Nanobody binding to a quinone reductase from Rhodobacterales

The site on this quinone reductase mixed acidic, basic and nonpolar side chains along a helix and its neighbouring loops. A nanobody had to cover the greasy patches without leaving charges stripped of water and unpaired. All structures and outcomes here came from prediction, not measurement, and real binding may differ.

Target sequence: MAKMTLAALSGSLRAGSMSTQMRDTLPELAPDGMQVDCVDIHDVPLFNEDLRVEGVSPPAVARICNALAQADGIVICSPEHNRSVPGVLKMVTDWASTEKGAPLKGKPMVVLTQSSGARGGNLAHYAWRQILSVIGADVVVGPDVSIGLMQDKLQDGRVVDDRARDQIARQLDLLAARIELRRR

Starting nanobody: EVQLVESGGGLVQAGGSLRLSCAASGRTDEIAIMGWFRQAPGKERTFVARIGWIMGMTYYADSVKGRFTISRDNAKNTVYLQMNSLKPEDTAIYYCAAETASPGGDNIDYWGQGTQVTVSS

Computed backbone of the complex, before any changes:
């Protein structure tokens, strides 16, 4: 049986956000052998390379980027803020792109977006693909998961809608295949 | 560039069983998901079952849960659908499908030609 560790990020800092509820659903959708580490990013500072002193990154950056580096794959659960990516998650990727060890370069990743409107954050989704392309991440290509009307698909802090759960689970299966291919 | 060949269809009495097979060839190293769909006369193709190729997790349509079992043989690049307690409503053309997770390329759905399953009352 294959064993894998995923790092999962939410692009919203507020407790109980829809993106955080989507992220928090990932462990129960993951098959046996796939461990999902939900990585807290709320303490990441604004990107500023002056905060690296003698090559030492801020503690939050070091913690987050170490989790990203250790993971076999990464899941981004992102809202859409003003037709684009959320600022906090942009700061994480900005820091990671300049960190020693390049934790996102070549890393298998999936992008999941959601919104309260019908379009499911599809513009944030496209923006993530642009950002991650220049970073050199190995984003799984295929049907975009951009879940609209997300407020109707949640209960008790989890995604309960069967179709939304199926869309997310398919992405985890695609990610597992990409991780395995890279191990060859 | 993945080719899928189904076998095992046929005529069976209600309450009976059939086992469908789907052998994959070509660029099978990129297969992420394999599964079965079916198309009843005059209706749209509908999902039956799928299996995550790497981790082996299975998923079923409600209409077949408890009666059908999807499984795989990685050494033969083959998926199976064991169909038990068959009903006339299961009569359809059954299609094998595969999805790949290609690096930087298109995720392409591949389909077999289909195999007829007919369940007589």

Numbering ran sequentially along each chain, without an antibody scheme. Each candidate introduced substitutions into the incumbent, the best binder up to that point.

Bearing I to T at position 33 and M to I at position 57, the binder was predicted to bind far less strongly. In CDR1, I33 had rested against target R170, D173 and L174, while M57 in CDR2 lay on target P31. The candidate could not be placed reliably. Smaller, more polar threonine may have covered the helix poorly, but either substitution could have been responsible.

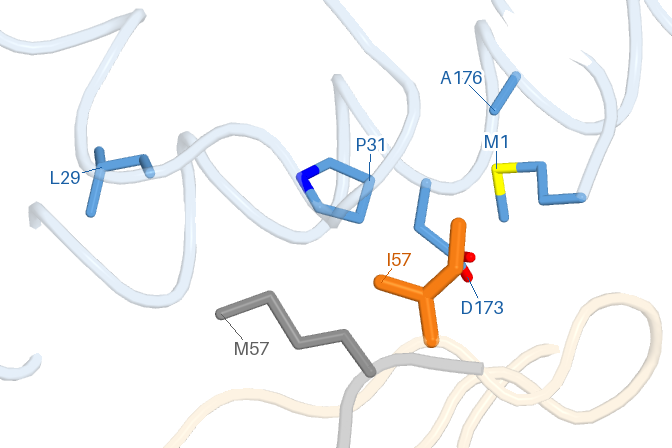
M to I at position 57 near target L29, P31 and D173, with the old side chain gray, the new one orange and target residues blue. The close-ups each come from a single predicted structure, whose polar contacts are dashed; a bond that most other predictions lack is treated as absent in the text.

Following R to K at position 50, predicted binding was greatly reduced, and no dependable pose emerged. In CDR2, R50 had formed a salt bridge with target D166 and lain against target R170 despite their like charges. Lysine kept the charge, so arginine's reach and flat guanidinium group probably mattered.

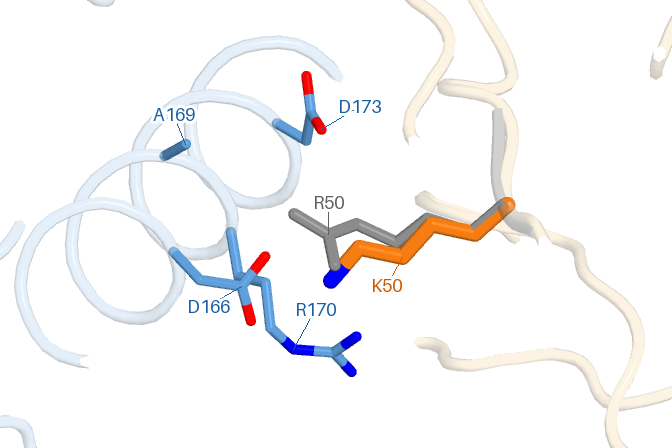
R to K at position 50, overlaid on the earlier pose, near target D166 and R170.

Computed against the incumbent, A to K at position 32 with I to W at position 33 was strongly negative for binding. Both CDR1 residues had touched target L174, and the candidate's placement was uncertain. The larger side chains may have crowded the helix, with lysine also bringing charge to a nonpolar contact.

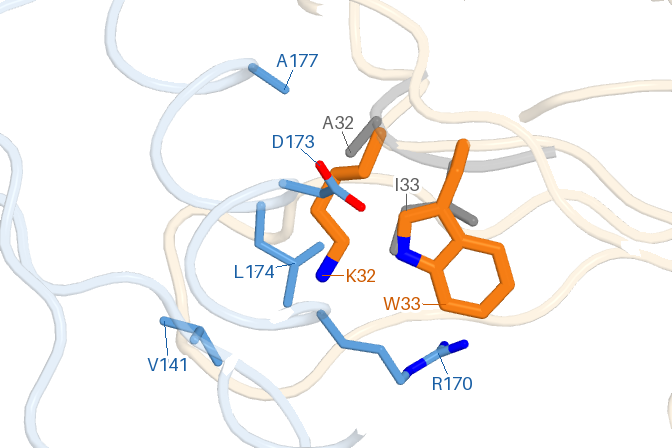
A to K at position 32 and I to W at position 33, overlaid on the earlier pose, near target R170, D173 and L174.

If given M to N at position 55 and Y to L at position 59, the binder was expected to bind far worse. In CDR2, M55 had nestled among target A2, M4, P31, G33 and M34, and Y59 had touched target A169 and hydrogen-bonded to D173. No trustworthy pose resulted, perhaps because leucine could not replace that bond or asparagine fitted poorly.

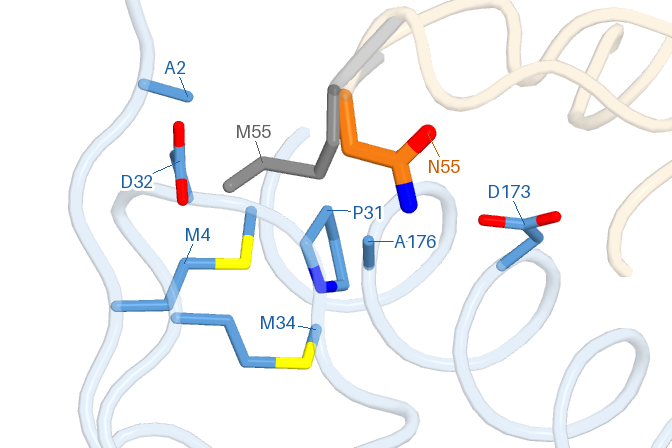
M to N at position 55, overlaid on the earlier pose, near target M4, P31 and M34.

The candidate with E to F at position 99 and N to T at position 107 was predicted to associate far less readily. In CDR3, E99 had formed a salt bridge with target R170, whereas N107 only grazed target P143. Losing the charge pair seemed the likelier cause, though no reliable pose was available to support this.

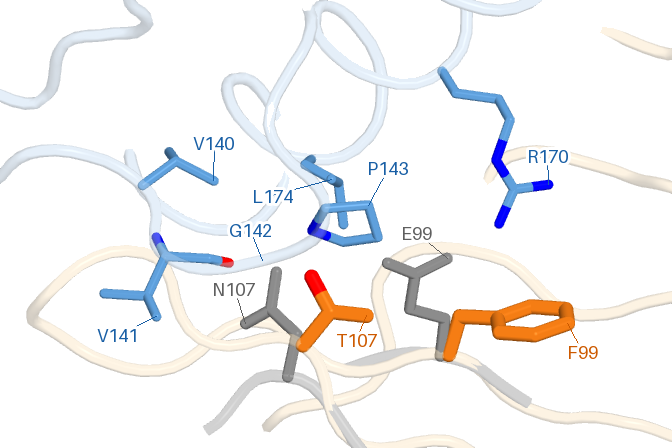
E to F at position 99 and N to T at position 107, overlaid on the earlier pose, near target P143 and R170.

Bearing A to L at position 101, the binder was predicted to bind more strongly. This CDR3 alanine had reached only target A177, but leucine also met L174, R178 and L181. The added nonpolar burial apparently outweighed the lost contact between binder I33 and target L174. This candidate became the incumbent.

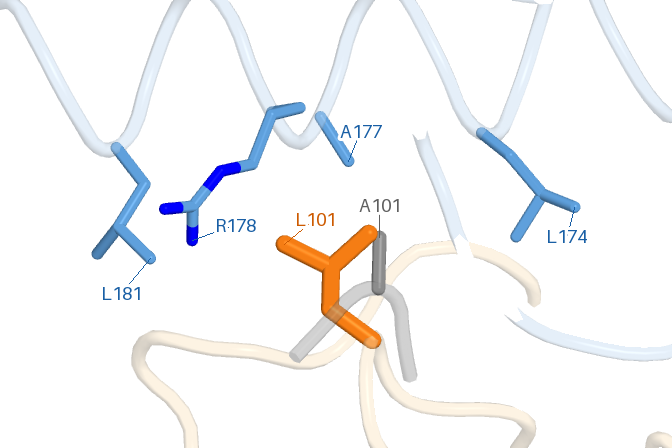
A to L at position 101 near target L174, A177, R178 and L181.

Following D to R at position 106 and N to V at position 107, predicted binding was enhanced. Position 106 stayed peripheral. Where N107 had touched target P143, valine lay against G142, P143 and L174 and made a backbone hydrogen bond with V141. The backbones of binder S102 and P103 also bonded to target R178, although binder A32 and E99 left target L174. Valine's preference for extended backbone may have helped seat CDR3. Both substitutions were kept.

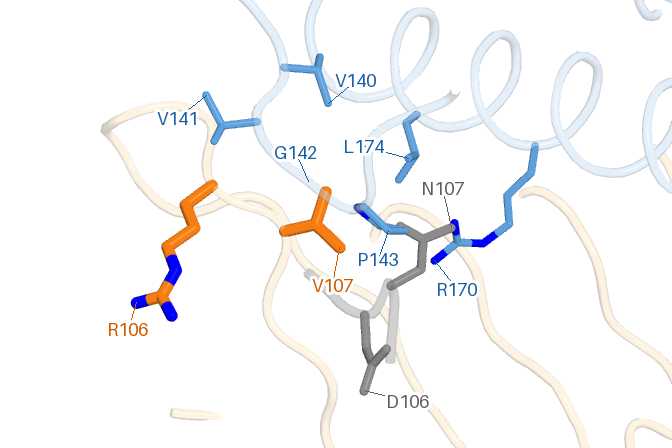
D to R at position 106 and N to V at position 107, with the old binder overlaid on the new pose, near target V141, P143 and L174.

In the computed comparison, M to T at position 55, M to R at position 57 and S to L at position 102 were together negative for binding. Binder T55 traded much of methionine's packing for contact with target M1 and a hydrogen bond to D173, with which binder R57 formed a salt bridge. However, binder Y59 lost its bond to that aspartate, and position 102 lost its backbone bond to target R178. These losses may have outweighed the gains.

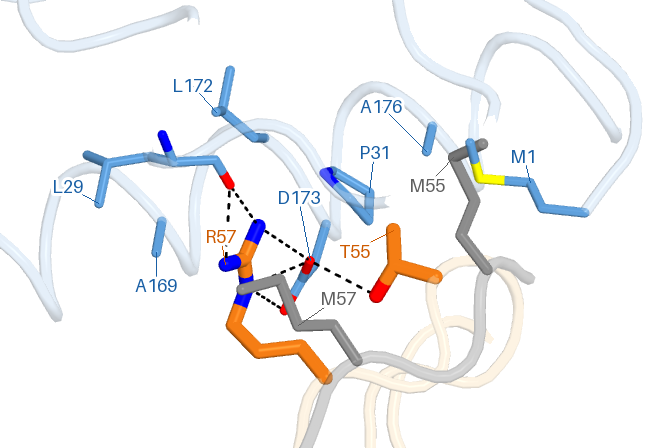
M to T at position 55 and M to R at position 57 near target M1, P31 and D173.

If given D to L at position 29, I to V at position 54 and M to R at position 57, the binder was expected to bind better. Binder D29 had by then only brushed target L181 and R184, whereas leucine's backbone hydrogen-bonded to R184. Valine preserved the packing on target A177 and E180. Arginine retained methionine's contact with target P31 and added a hydrogen bond to the backbone of target L29. The new bonds plausibly helped, and all three substitutions were carried forward.

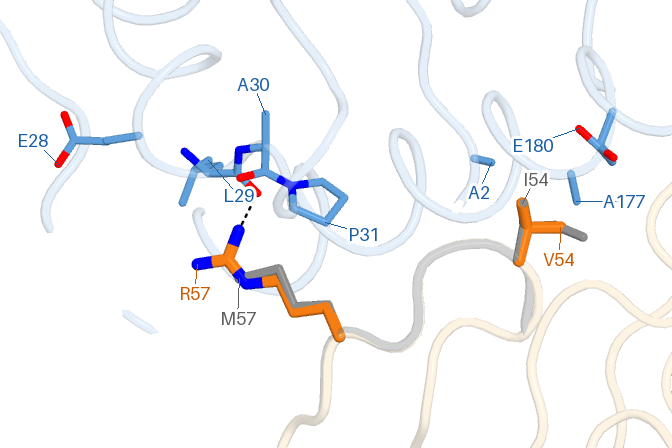
I to V at position 54 and M to R at position 57 near target L29, P31, A177 and E180.

The candidate with L to I at position 29, G to F at position 104 and R to K at position 106 was predicted to associate about as readily as the incumbent. Position 29 lost its bond to target R184, phenylalanine merely skimmed target V139 and R178 as glycine had, and lysine loosened contact with target V141. These positions seemed to contribute little, and the incumbent stayed.

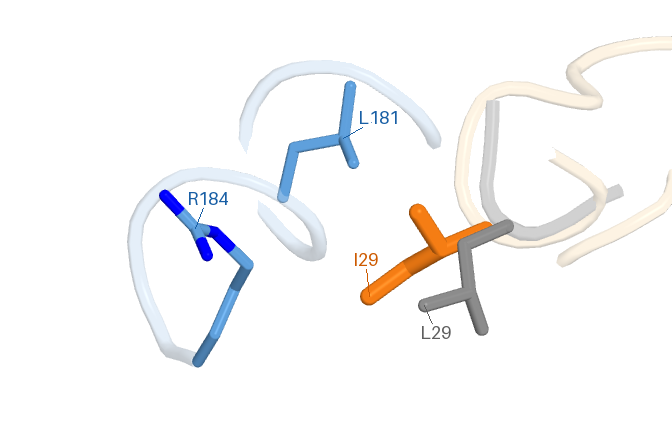
L to I at position 29 near target L181 and R184.

Bearing M to T at position 55 and S to L at position 102, the binder was predicted to bind far less strongly. Threonine again gave up packing and bonded to target D173. This time both binder positions 102 and 103 lost their backbone bonds to target R178, suggesting that leucine disturbed the CDR3 loop.

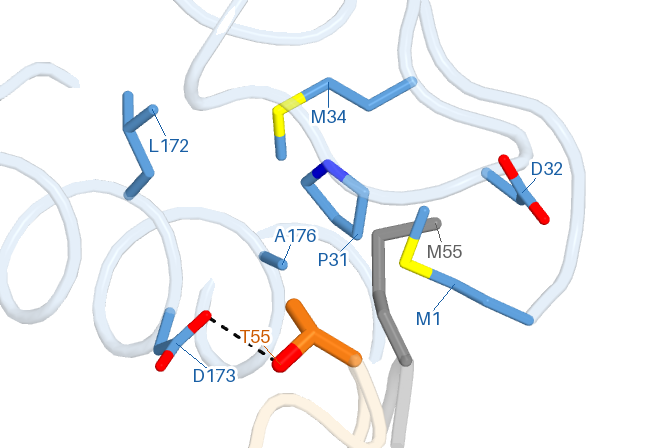
M to T at position 55 near target M1, P31 and D173.

Following E to I at position 30, V to Y at position 54 and E to D at position 99, predicted binding was reduced. Isoleucine gained contact with target L181, tyrosine added a hydrogen bond to target R184, and aspartate kept the salt bridge with target R170. Yet the backbone bonds from binder L29 to target R184, and from binder S102 and P103 to target R178, disappeared. The new side chains may have nudged the loops out of position.

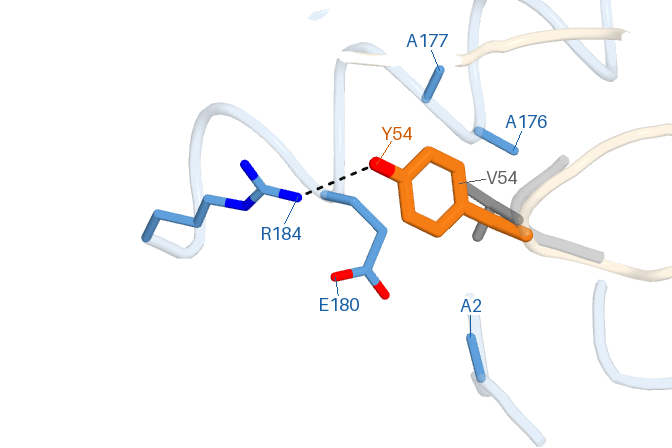
V to Y at position 54 near target A177, E180 and R184.

Computed against the incumbent, P to D at position 103 with G to S at position 104 was essentially flat for binding. Aspartate kept proline's backbone bond to target R178, and serine remained at the fringe by target V139 and R178. The proline ring thus appeared dispensable. Neither substitution was adopted from this candidate.

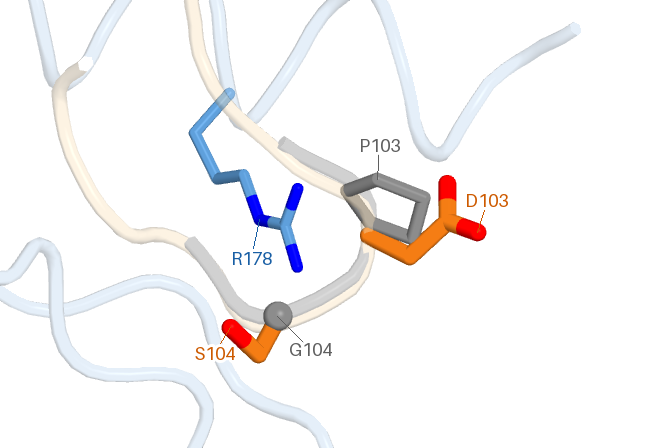
P to D at position 103 and G to S at position 104 near target R178.

If given M to T at position 55 and G to S at position 104, the binder was expected to bind better. Threonine left methionine's pocket contacts apart from target P31, touched M1 and hydrogen-bonded to D173. Binder R57 moved from target L29 and P31 to form a salt bridge with D166, while S104 stayed marginal. Both substitutions were kept. The bonds to target R178 survived here, suggesting that leucine at 102 had been the liability in the earlier T55 candidates.

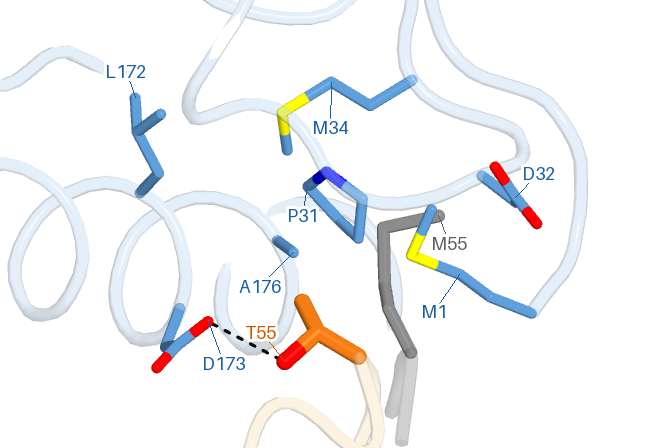
M to T at position 55 near target M1, P31, M34 and D173.

The candidate with R to S at position 57, L to F at position 101 and G to I at position 105 was predicted to associate far less readily. Serine lost the salt bridges with target D166 and D173. Phenylalanine added contact with target L181, but the CDR3 backbone bonds to target V141 and R178 vanished. The loop may have needed glycine's flexibility or less bulk, though the causes could not be separated.

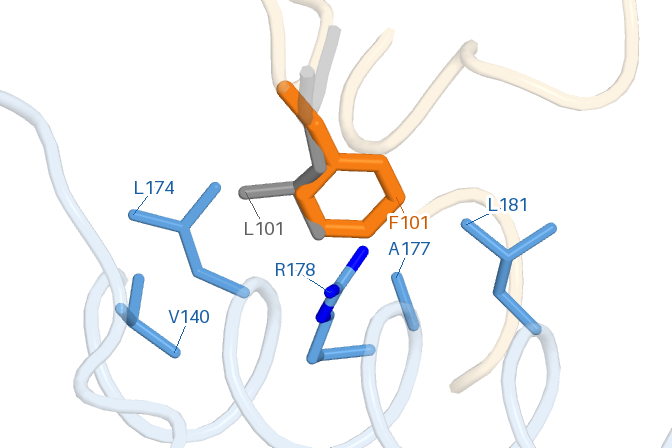
L to F at position 101 near target A177, R178 and L181.

Bearing L to H at position 101, P to S at position 103 and R to E at position 106, the binder was predicted to bind far less strongly. Histidine still touched target A177 and R178, and position 106 remained peripheral, but the pose shifted. Binder positions 102 and 103 lost their bonds to target R178, and binder R57 its salt bridge with target D166, which probably accounted for the decline.

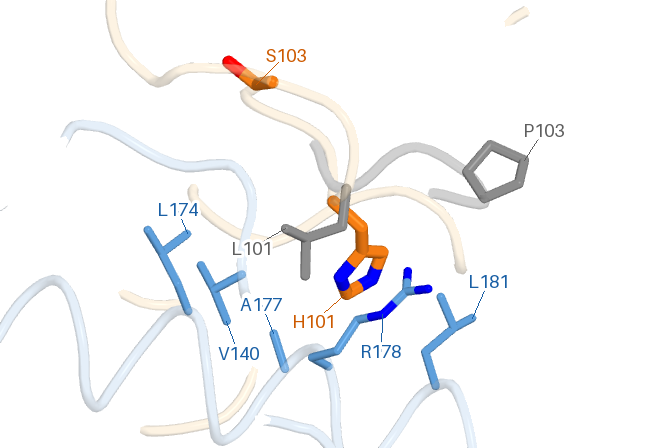
L to H at position 101 and P to S at position 103 near target A177, R178 and L181.

Following L to R at position 101, predicted binding was reduced. Arginine abandoned leucine's packing on target A177 and R178, instead touching L174 and bonding to the V141 backbone. Binder R50 and R57 both lost their salt bridges with target D166. A positive charge seemed ill suited to this nonpolar patch beside target R178.

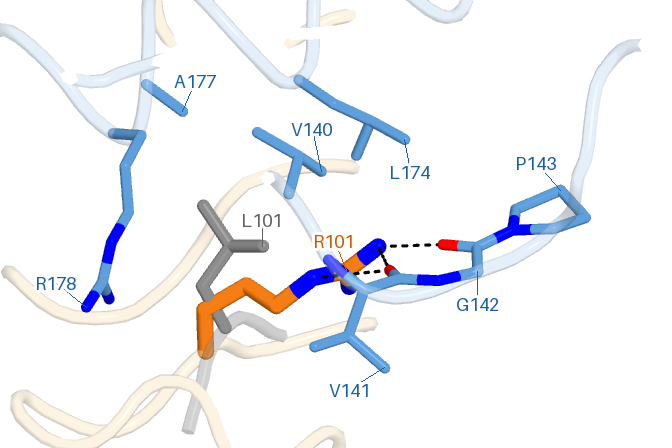
L to R at position 101 near target V141, L174, A177 and R178.

The best design carried L29, V54, T55, R57, L101, S104, R106 and V107. It was predicted to bind far better than the starting nanobody, with a confidently modelled interface.

Final nanobody: EVQLVESGGGLVQAGGSLRLSCAASGRTLEIAIMGWFRQAPGKERTFVARIGWVTGRTYYADSVKGRFTISRDNAKNTVYLQMNSLKPEDTAIYYCAAETLSPSGRVIDYWGQGTQVTVSS

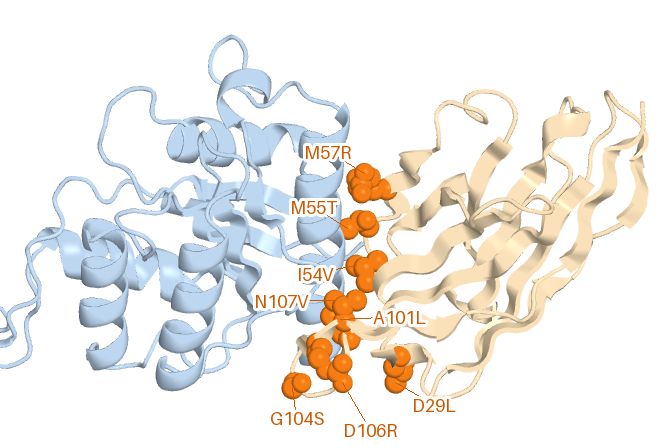
The final complex, with the target pale blue, the binder pale orange and side chains that differ from the start as orange spheres.

The predictions favored paired charges at one end of the target helix: binder R50 against target D166, R57 against D166 and D173, and E99 against R170. Binder T55 and Y59 added hydrogen bonds to target D173 and D162, respectively. Further along, they favored moderately sized aliphatic side chains, with binder I33 and V107 on target L174, and V54 and L101 around target A177. The CDR3 backbone held the edge of the site, bonding to target R178 through S102 and P103 and to target V141 through G105 and V107.

Binder positions 29, 104 and 106 appeared tolerant. The clearest substitutions to avoid were lysine at 50 and arginine at 101. Less certainly, since they came in combinations, the predictions disfavored replacing I33, removing the acid at 99, and adding bulk at 102 or 105.